# A minibinder against biotin synthase

An isoleucine lies exposed on a helix of biotin synthase from Lactobacillales, part of a hydrophobic patch bordered by lysines and an arginine. A 63-residue minibinder is modelled against this site. All structures and binding effects here are model predictions, and experiments might show something different.

Target sequence: MENLFEPCVPLTKTTCLEILKDKTNLWGYYAQALQLKTNKSQNIIRLNTLLNAKSGLCREDCGYCAQSKKSSATIETYGLLPKKEIIRKALIAKKNHSSVFCIALSGTRPSKKEIHLLGEAIQTIKSIMSIEICLSIGLVTEEQIDYLKSCGVDRLNHNLNTSRDNYPNITTTHSYDDRLETLNKLRQHEMNICSGFICGMGETDEQLVDLAFDLKDQEPYSVPVNFLLPIAGTMFEEHNELTPMKCLKILTMLRLLFPATELRVSAGREFHLGELQPFALLIVDSIFLGNYLTEKGAPISEDQKMLDRLGLVVAGVCDEE

Starting binder: GLERIERVLAEYAKANPLAAEYLLEVVREDPPDDTIFTLEQTAVFYPDFAKYYEEVLNLYLNR

The predicted pose of the binder on its target:
């Protein structure tokens, strides 16, 4: 018997662009995406918690970021949280059924002292609970990658953020190739890579497809998808280019392009998807609960209620074994 | 009080020195509600602490 919705050949850029521009056949592509997700993991969804463990004080000029040196956004700024606080946040994340605890630090690169504190916190977390640890901490040396792996870090996040051609419009303090070089370094040290992007920063559909294919070439362990939140005091404070349908088309295309890779919806999920959020949740593998870096998210209980109503099963909940 | 908790956690440290050090810092420095939460959740997620949990909690509540 044949699978009714299985593609016969790998997706091309032309097909991906058709999905993004399609006005009449989105639901055909969506049905294929739903079948792929069902084949991969049925109705299971994984939860992630993000801790912004150091806020502000960044020397980069990224236009989307409230923490950059060029930002006039009003944000809470603080140095790296104490080890005890990081561990307590991990306990809370575990209690809320997160499979992944993600720790983010603002800035271009962590100091040696910050790396050591993170390593000690992670060793302790791993000694008292089963949870995956993902770090988003900027540039690290090869020795620091090996150290962090030895402490129990499961993934490092280093997004491509936007397309090669759009990248100079977003930041001037580093380049798209700098990010690719970092991903190559992580891969050479056999670190699991989380790499994705932020939609809604002025990129064209063609640029978004080019980015998705560059990302596919990096062979990521997980692909986080962010939808730009317009933050007062940033380059994008007045930008609201995304529609619910556009966001769902992007996720549909990505599910088809990444049939076996973890697809995660991160920042901007509730704000941009609106009434289409249920459809997005049925084709992705994971979501963030609560906060995006410097912005508050929806209450965790509201997300849990929505997952229940959709018949989605949170990984690791109601596990009798 | 605290000296008795320290002795119980010193025994636990033979099995898990990192967790014992963390819990001792919490008992010494954190507010009561945070301490109780931490002790409880550690016992839930890591069964080898569970057999120490009731003794540590009782000593903490009675200090």
């Amino acid at each position: 018997m044949e699978n009714l919705f299985e593609p016969c050949v790998p997706l091309t850029k032309t097909t991906c662009l058709e999905i993004l521009k399609d006005k009449t056949n989105l639901w055909g592509y969506y049905a294929q995406a739903l079948q792929l997700k069902t084949n991969k993991s049925q109705n299971i969804i994984r939860l992630n918690t993000l801790l912004n463990a150091k806020s502000g004080l960044c020397r980069e000029d990224c236009g989307y970021c409230a923490q950059s040196k060029k930002s006039s956004a009003t944000i809470e700024t603080y140095g790296l949280l104490p080890k005890k606080e990081i561990i307590r946040k991990a306990l809370i994340a575990k209690k809320n059924h997160s499979s992944v605890f993600c720790i983010a630090l603002s800035g271009t690169r962590p100091s040696k002292k910050e790396i050591h504190l993170l390593g000690e916190a992670i060793q302790t977390i791993k000694s008292i609970m089963s949870i995956e640890i993902c770090l988003s901490i900027g540039l690290v040396t090869e020795e620091q990658i090996d150290y962090l792996k030895s402490c129990g870090v499961d993934r490092l996040n280093h997004n491509l953020n936007t397309s090669r051609d759009n990248y100079p419009n977003i930041t001037t303090t580093h380049s798209y190739d700098d990010r690719l070089e970092t991903l190559n370094k992580l891969r050479q040290h056999e670190m699991n890579i989380c790499s994705g992007f932020i939609c809604g920063m002025g990129e064209t559909d063609e640029q978004l497809v080019d980015l998705a294919f560059d990302l596919k070439d990096q062979e990521p362990y997980s692909v986080p998808v962010n939808f730009l939140l317009p933050i007062a005091g940033t380059m994008f404070e007045e930008h609201n280019e995304l529609t619910p349908m556009k966001c769902l088309k992007i996720l549909t295309m990505l599910r088809l392009l990444f049939p076996a890779t973890e697809l995660r919806v991160s920042a901007g999920r509730e704000f941009h998807l609106g009434e289409l959020q249920p459809f997005a949740l049925l084709i992705v593998d994971s979501i963030f609960l609560g906060n995006y870096l410097t912005e508050k998210g929806a209450p965790i209980s509201e997300d849990q209620k929505m997952l229940d109503r959709l018949g989605l099963v949170v990984a690791g909940v109601c596990d009798e074994e | 009080g605290l000296e008795r908790i320290e002795r119980v956690l010193a025994e636990y440290a033979k099995a898990n020195p990192l967790a014992a050090e963390y819990l001792l810092e919490v008992v010494r420095e954190d507010p009561p509600d945070d301490t109780i939460f931490t002790l409880e959740q550690t016992a839930v997620f890591y069964p080898d602490f569970a057999k120490y949990y009731e003794e540590v909690l009782n000593l903490y509540l009675n200090r």

That isoleucine is the target's I128. Binder helix 2 faces the target's K84, I87, Q123 and T124, helix 3 faces R88 through K95, and both reach I128. Each trial makes one or more swaps in the reference, the best binder so far, which begins as the starting design.

## From S127 to K84

Trial 1 makes the swap Y46H in the loop after helix 3, where the tyrosine rests against the target's S127 and I128. In comparison to the reference, the binder carrying Y46H shows a large gain in predicted affinity and becomes the new reference.

The histidine keeps the I128 contact and forms a hydrogen bond to the S127 backbone, while the binder's A19 now also meets I128. A shorter side chain probably places its polar atoms at a better distance from that backbone.

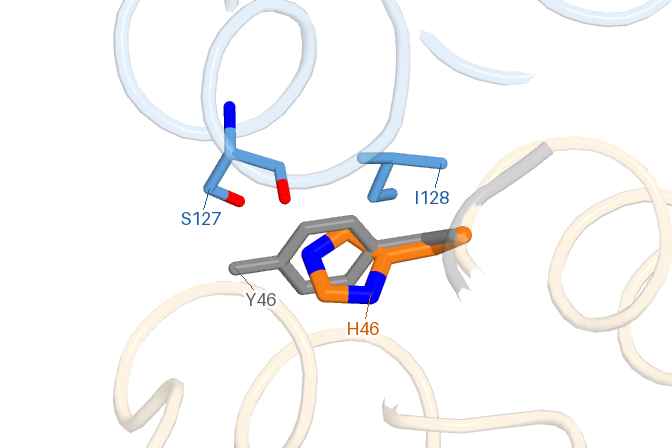
Y46H beside the target's S127 and I128, with the old side chain gray, the new one orange and target residues blue. Each close-up shows one of several predicted models, with close polar atoms joined by dashes; the description keeps to bonds found in a majority of the models.

Trial 2 combines D30N, Q41Y and F45N. The binder's D30 forms a salt bridge with the target's K84, Q41 lies against K95, and F45 covers L91, K94 and K95. The modelled interaction loses a great deal of strength against the reference.

The variant cannot be placed reliably, so its contacts are unknown. Losing a charge partner or a broad hydrophobic ring could each be costly, as could adding bulk at 41, but this trial cannot separate them.

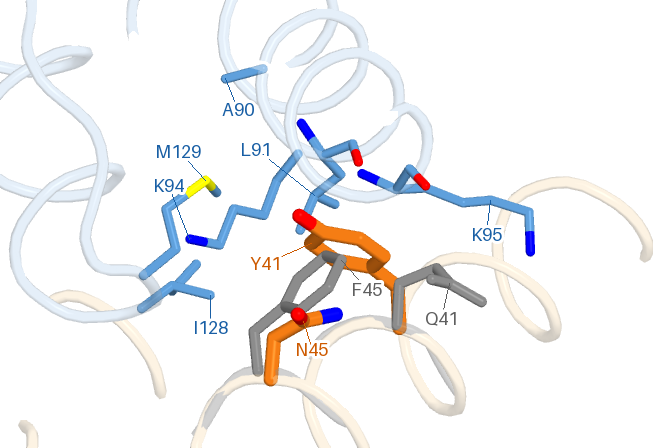
Q41Y and F45N laid onto the reference pose, near the target's L91, K94, K95 and I128.

## Helix 2 and the surface around I128

Trial 3 tests L18M in helix 2, where the leucine contacts the target's Q123 and T124. Set against the reference, this variant is predicted to be a weaker binder.

Methionine still reaches Q123 but not T124, and a salt bridge between the binder's D34 and the target's R88 disappears too. Branched leucine may fit this spot better than a flexible chain does, and the distant loss hints at a small shift of the whole binder.

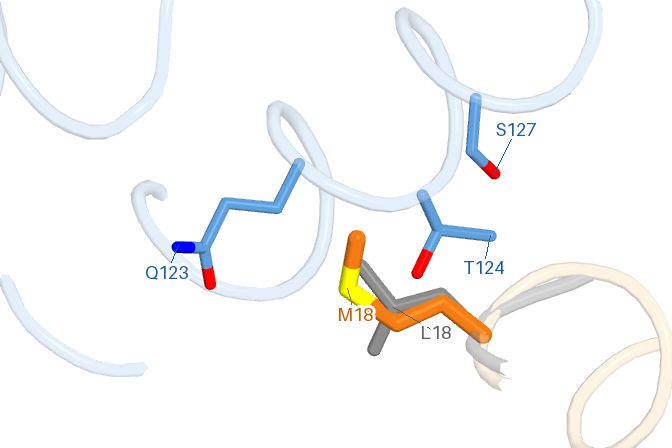
L18M beside the target's Q123, T124 and S127.

Trial 4 brings together L18N, Y22Q and D34E. Besides the L18 contacts just described, Y22 spans the target's K84, I87, T124 and I128, and D34 lies against R88 and pairs with its charge. The binder carrying these swaps shows a large loss of predicted affinity relative to the reference.

No dependable binding arrangement emerges. D34E keeps its charge, so replacing a leucine and an aromatic ring with polar amides is the likelier cause, though no swap is isolated.

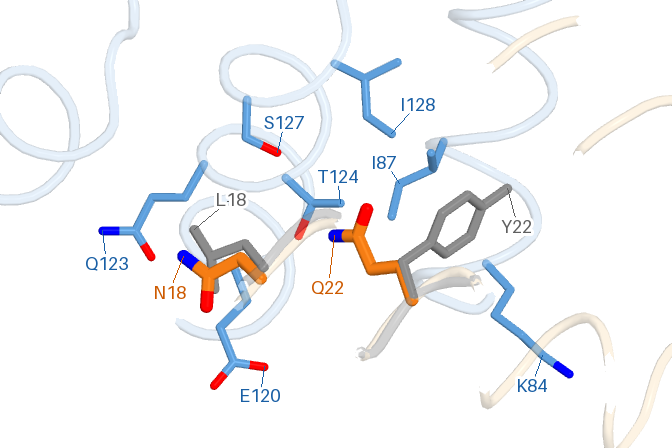
Y22Q and L18N laid onto the reference pose, near the target's I87, Q123, T124 and I128.

Trial 5 makes V26I, T42S and H46M. The binder's V26 only grazes the target's K84, whereas T42 and H46 both touch I128, and H46 bonds to the S127 backbone. The computed interaction is far weaker than that of the reference.

The model finds no trustworthy placement. Methionine cannot donate the hydrogen bond that histidine does, and serine lacks threonine's methyl group. Either could matter, and the larger residue at 26 cannot be ruled out.

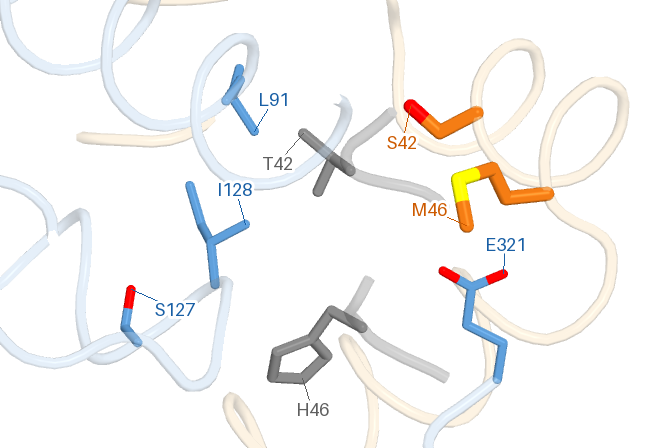
H46M and T42S laid onto the reference pose, near the target's L91, S127 and I128.

## The patch between K95 and I87

Trial 6 tests Q41M in helix 3, where the glutamine lies along the target's K95. Set against the reference, the variant is predicted to be a stronger binder, and it is carried forward with H46.

Methionine touches the same lysine, so no new partner explains the gain. Lysine has a long hydrocarbon stem beneath its charged tip, and that stem may suit a less polar neighbour than glutamine.

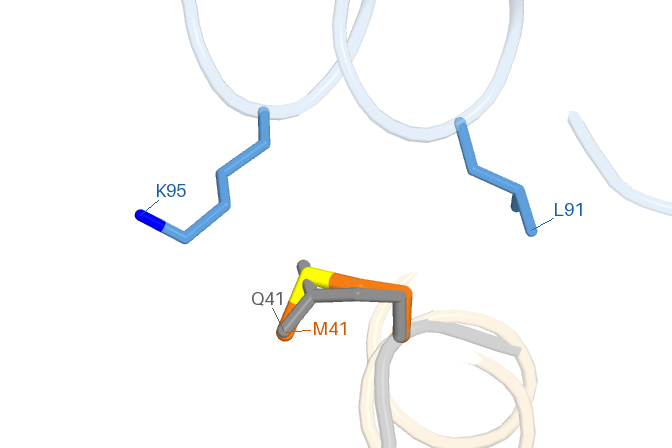
Q41M beside the target's L91 and K95.

Trial 7 makes the swap Y22S, at the tyrosine that spans the target's K84, I87, T124 and I128. In comparison to the reference, this binder shows a large loss of predicted affinity.

It no longer has a well-defined position on the target. Because the swap stands alone, the effect belongs to position 22. Serine retains a hydroxyl but loses the ring, which suggests that tyrosine's reach and broad surface help hold helix 2 across both target helices.

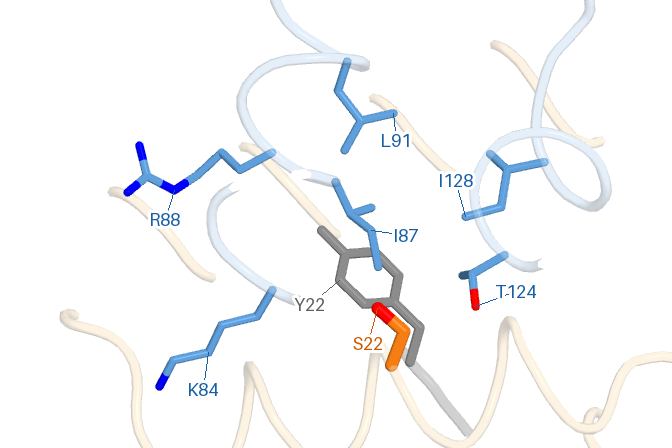
Y22S among the target's K84, I87, T124 and I128.

Trial 8 combines Y22I, F37W and F45S. Y22 sits as before, F37 touches the target's L91, I92 and K95, and F45 covers L91, K94, K95 and M129. The modelled interaction loses much of the reference's strength.

The binding geometry is too uncertain to read. Isoleucine is hydrophobic but shorter than tyrosine, tryptophan may crowd its site, and serine would leave much of the patch uncovered. Their shares of the loss are unknown.

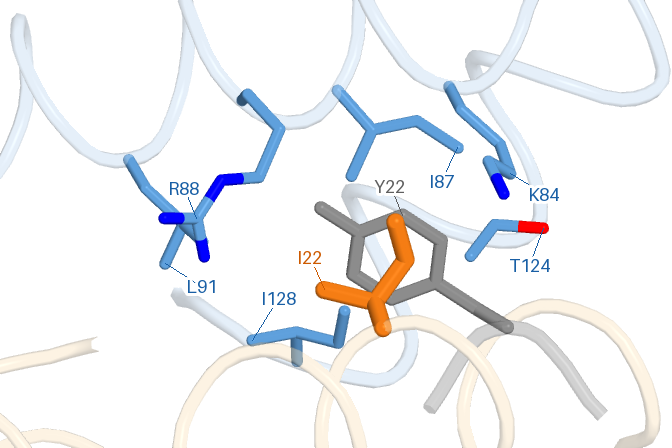
Y22I among the target's K84, I87, T124 and I128.

Trial 9 tests M41T, replacing the methionine that rests on the target's K95. The variant is predicted to be a roughly equivalent binder, and the reference keeps M41.

Threonine touches L91 instead of K95. Meanwhile the binder's T38 and F45 lose contact with L91, and F45 also leaves M129. The contacts do not readily explain the tie, though threonine's methyl group may offer enough nonpolar surface to compensate.

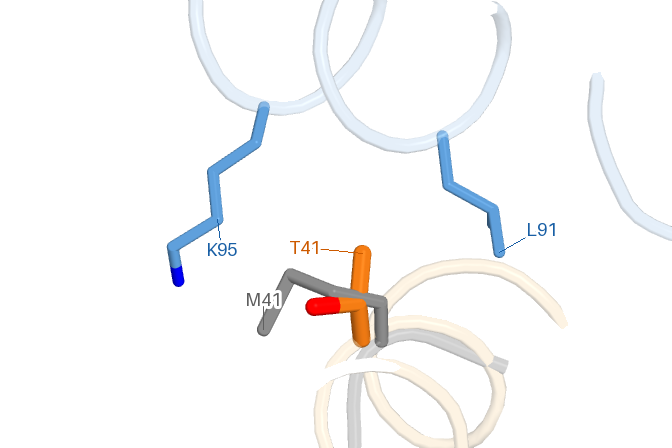
M41T beside the target's L91 and K95.

## The lysine rim and the aromatic contacts

Trial 10 makes the swap E25K in helix 2, where the glutamate brushes the target's K83 and K84. In comparison to the reference, the binder carrying E25K shows a loss of predicted affinity.

The new lysine has no lasting contact with the target. The binder's Y22 loses K84, while A19 gains contact with S127, including a hydrogen bond from its backbone. Repulsion from the target's lysines is the likely cause: charge can act even where side chains scarcely meet.

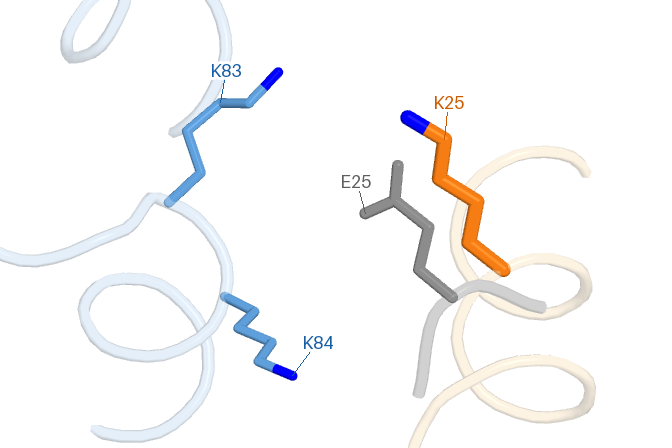
E25K near the target's K83 and K84.

Trial 11 joins L18V, F37N and F45K. In the reference, L18 touches the target's Q123, F37 meets L91, I92 and K95, and F45 covers L91, K94, K95 and M129. The computed interaction falls far below the reference in strength.

The model cannot settle how this variant sits. Both rings on L91 are gone, a positive charge is introduced near K94 and K95, and residue 18 is shortened. Any of these could contribute.

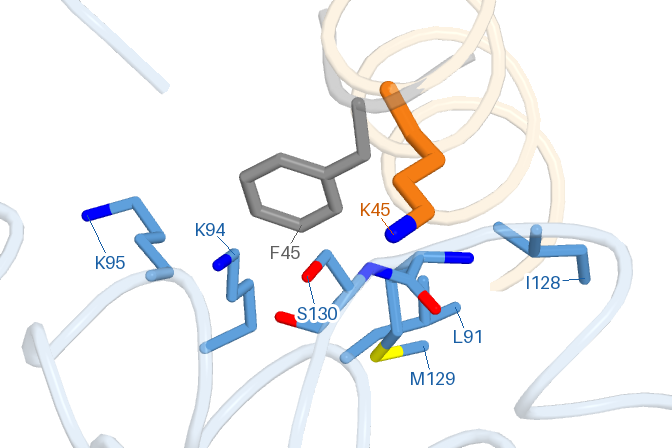
F45K laid onto the reference pose, near the target's L91, K94, K95 and M129.

Trial 12 makes Y22L, F37L and T42A. Y22 and T42 share the target's I128, with Y22 extending to K84, I87 and T124, while F37 lies over L91, I92 and K95. Set against the reference, this variant is predicted to be a much weaker binder.

Its placement is unreliable. All the replacements are nonpolar but smaller, so together they suggest that hydrophobicity is not enough without the right size and shape.

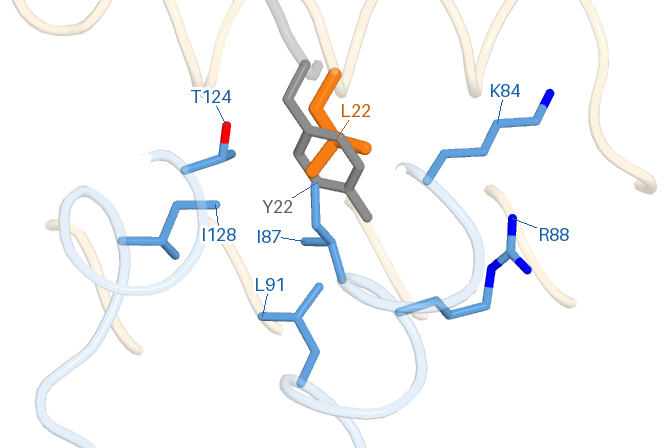
Y22L among the target's K84, I87, T124 and I128.

Trial 13 combines Y22E, M41F and F45T. Y22 bridges the target's two helices, M41 rests on K95, and F45 reaches from L91 to M129. The binder carrying these swaps shows a large drop in predicted affinity from the reference.

No convincing bound arrangement is found. Glutamate might pair with K84, but it would also bring a charge against I87 and I128. With the ring at 45 removed as well, this says little about phenylalanine at 41.

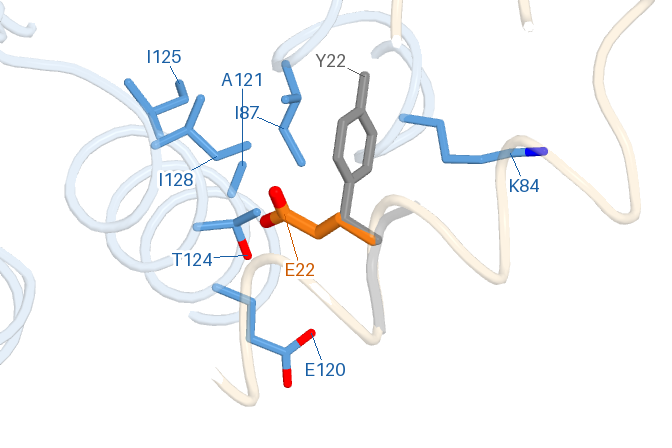
Y22E laid onto the reference pose, near the target's K84, I87, T124 and I128.

## The loop at S127 and helix 4

Trial 14 makes H46N, E54D and N62R. H46 bonds to the target's S127 backbone and touches I128, while E54 and N62, in helix 4, make no sustained contact with the target. The modelled interaction gains strength over the reference, and these swaps are kept.

Asparagine preserves both of histidine's interactions, as suits a compact hydrogen-bond donor, and D54 and R62 remain off the interface. The contacts do not explain the gain, and no single swap can take the credit.

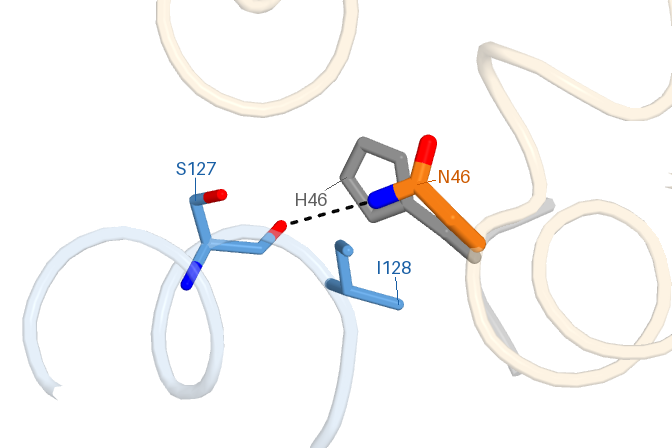
H46N beside the target's S127 and I128.

## The interface as a whole

The best design overall comes from trial 14. It differs from the start by Q41M, Y46N, E54D and N62R, and is predicted to bind far more strongly, with a confidently modelled interface.

Final binder: GLERIERVLAEYAKANPLAAEYLLEVVREDPPDDTIFTLEMTAVFNPDFAKYYDEVLNLYLRR

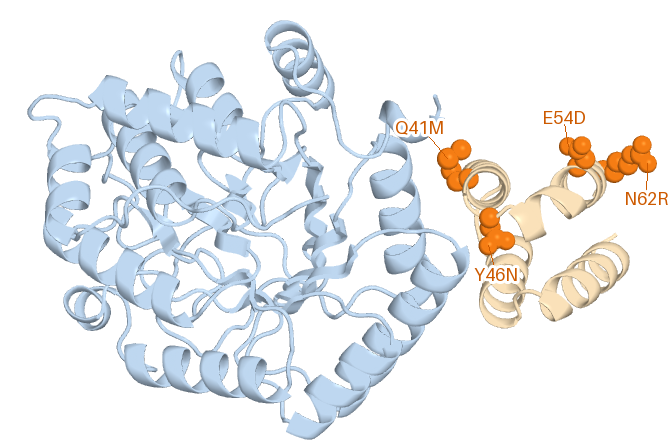
The final complex, with the target pale blue, the binder pale orange and side chains that differ from the start as orange spheres.

The predictions favor broad aromatic cover of the target's hydrophobic patch. The binder's Y22, over I87 and I128, has the clearest support. F37 and F45 flank the target's L91 and T42 meets I128; these look worth keeping, though they change only in combined swaps. Leucine is preferred to methionine at binder position 18, while position 41 does better with methionine than glutamine and also accepts threonine.

At the edges, the predictions favor a compact donor, histidine or asparagine, at binder position 46 for the target's S127 backbone. They also favor keeping the acidic E25 near the target's K84, where the binder's E29 and D30 form salt bridges. They argue against a positive charge at 25, a small residue at 22, and shrinking or making polar several of the hydrophobic contacts at once.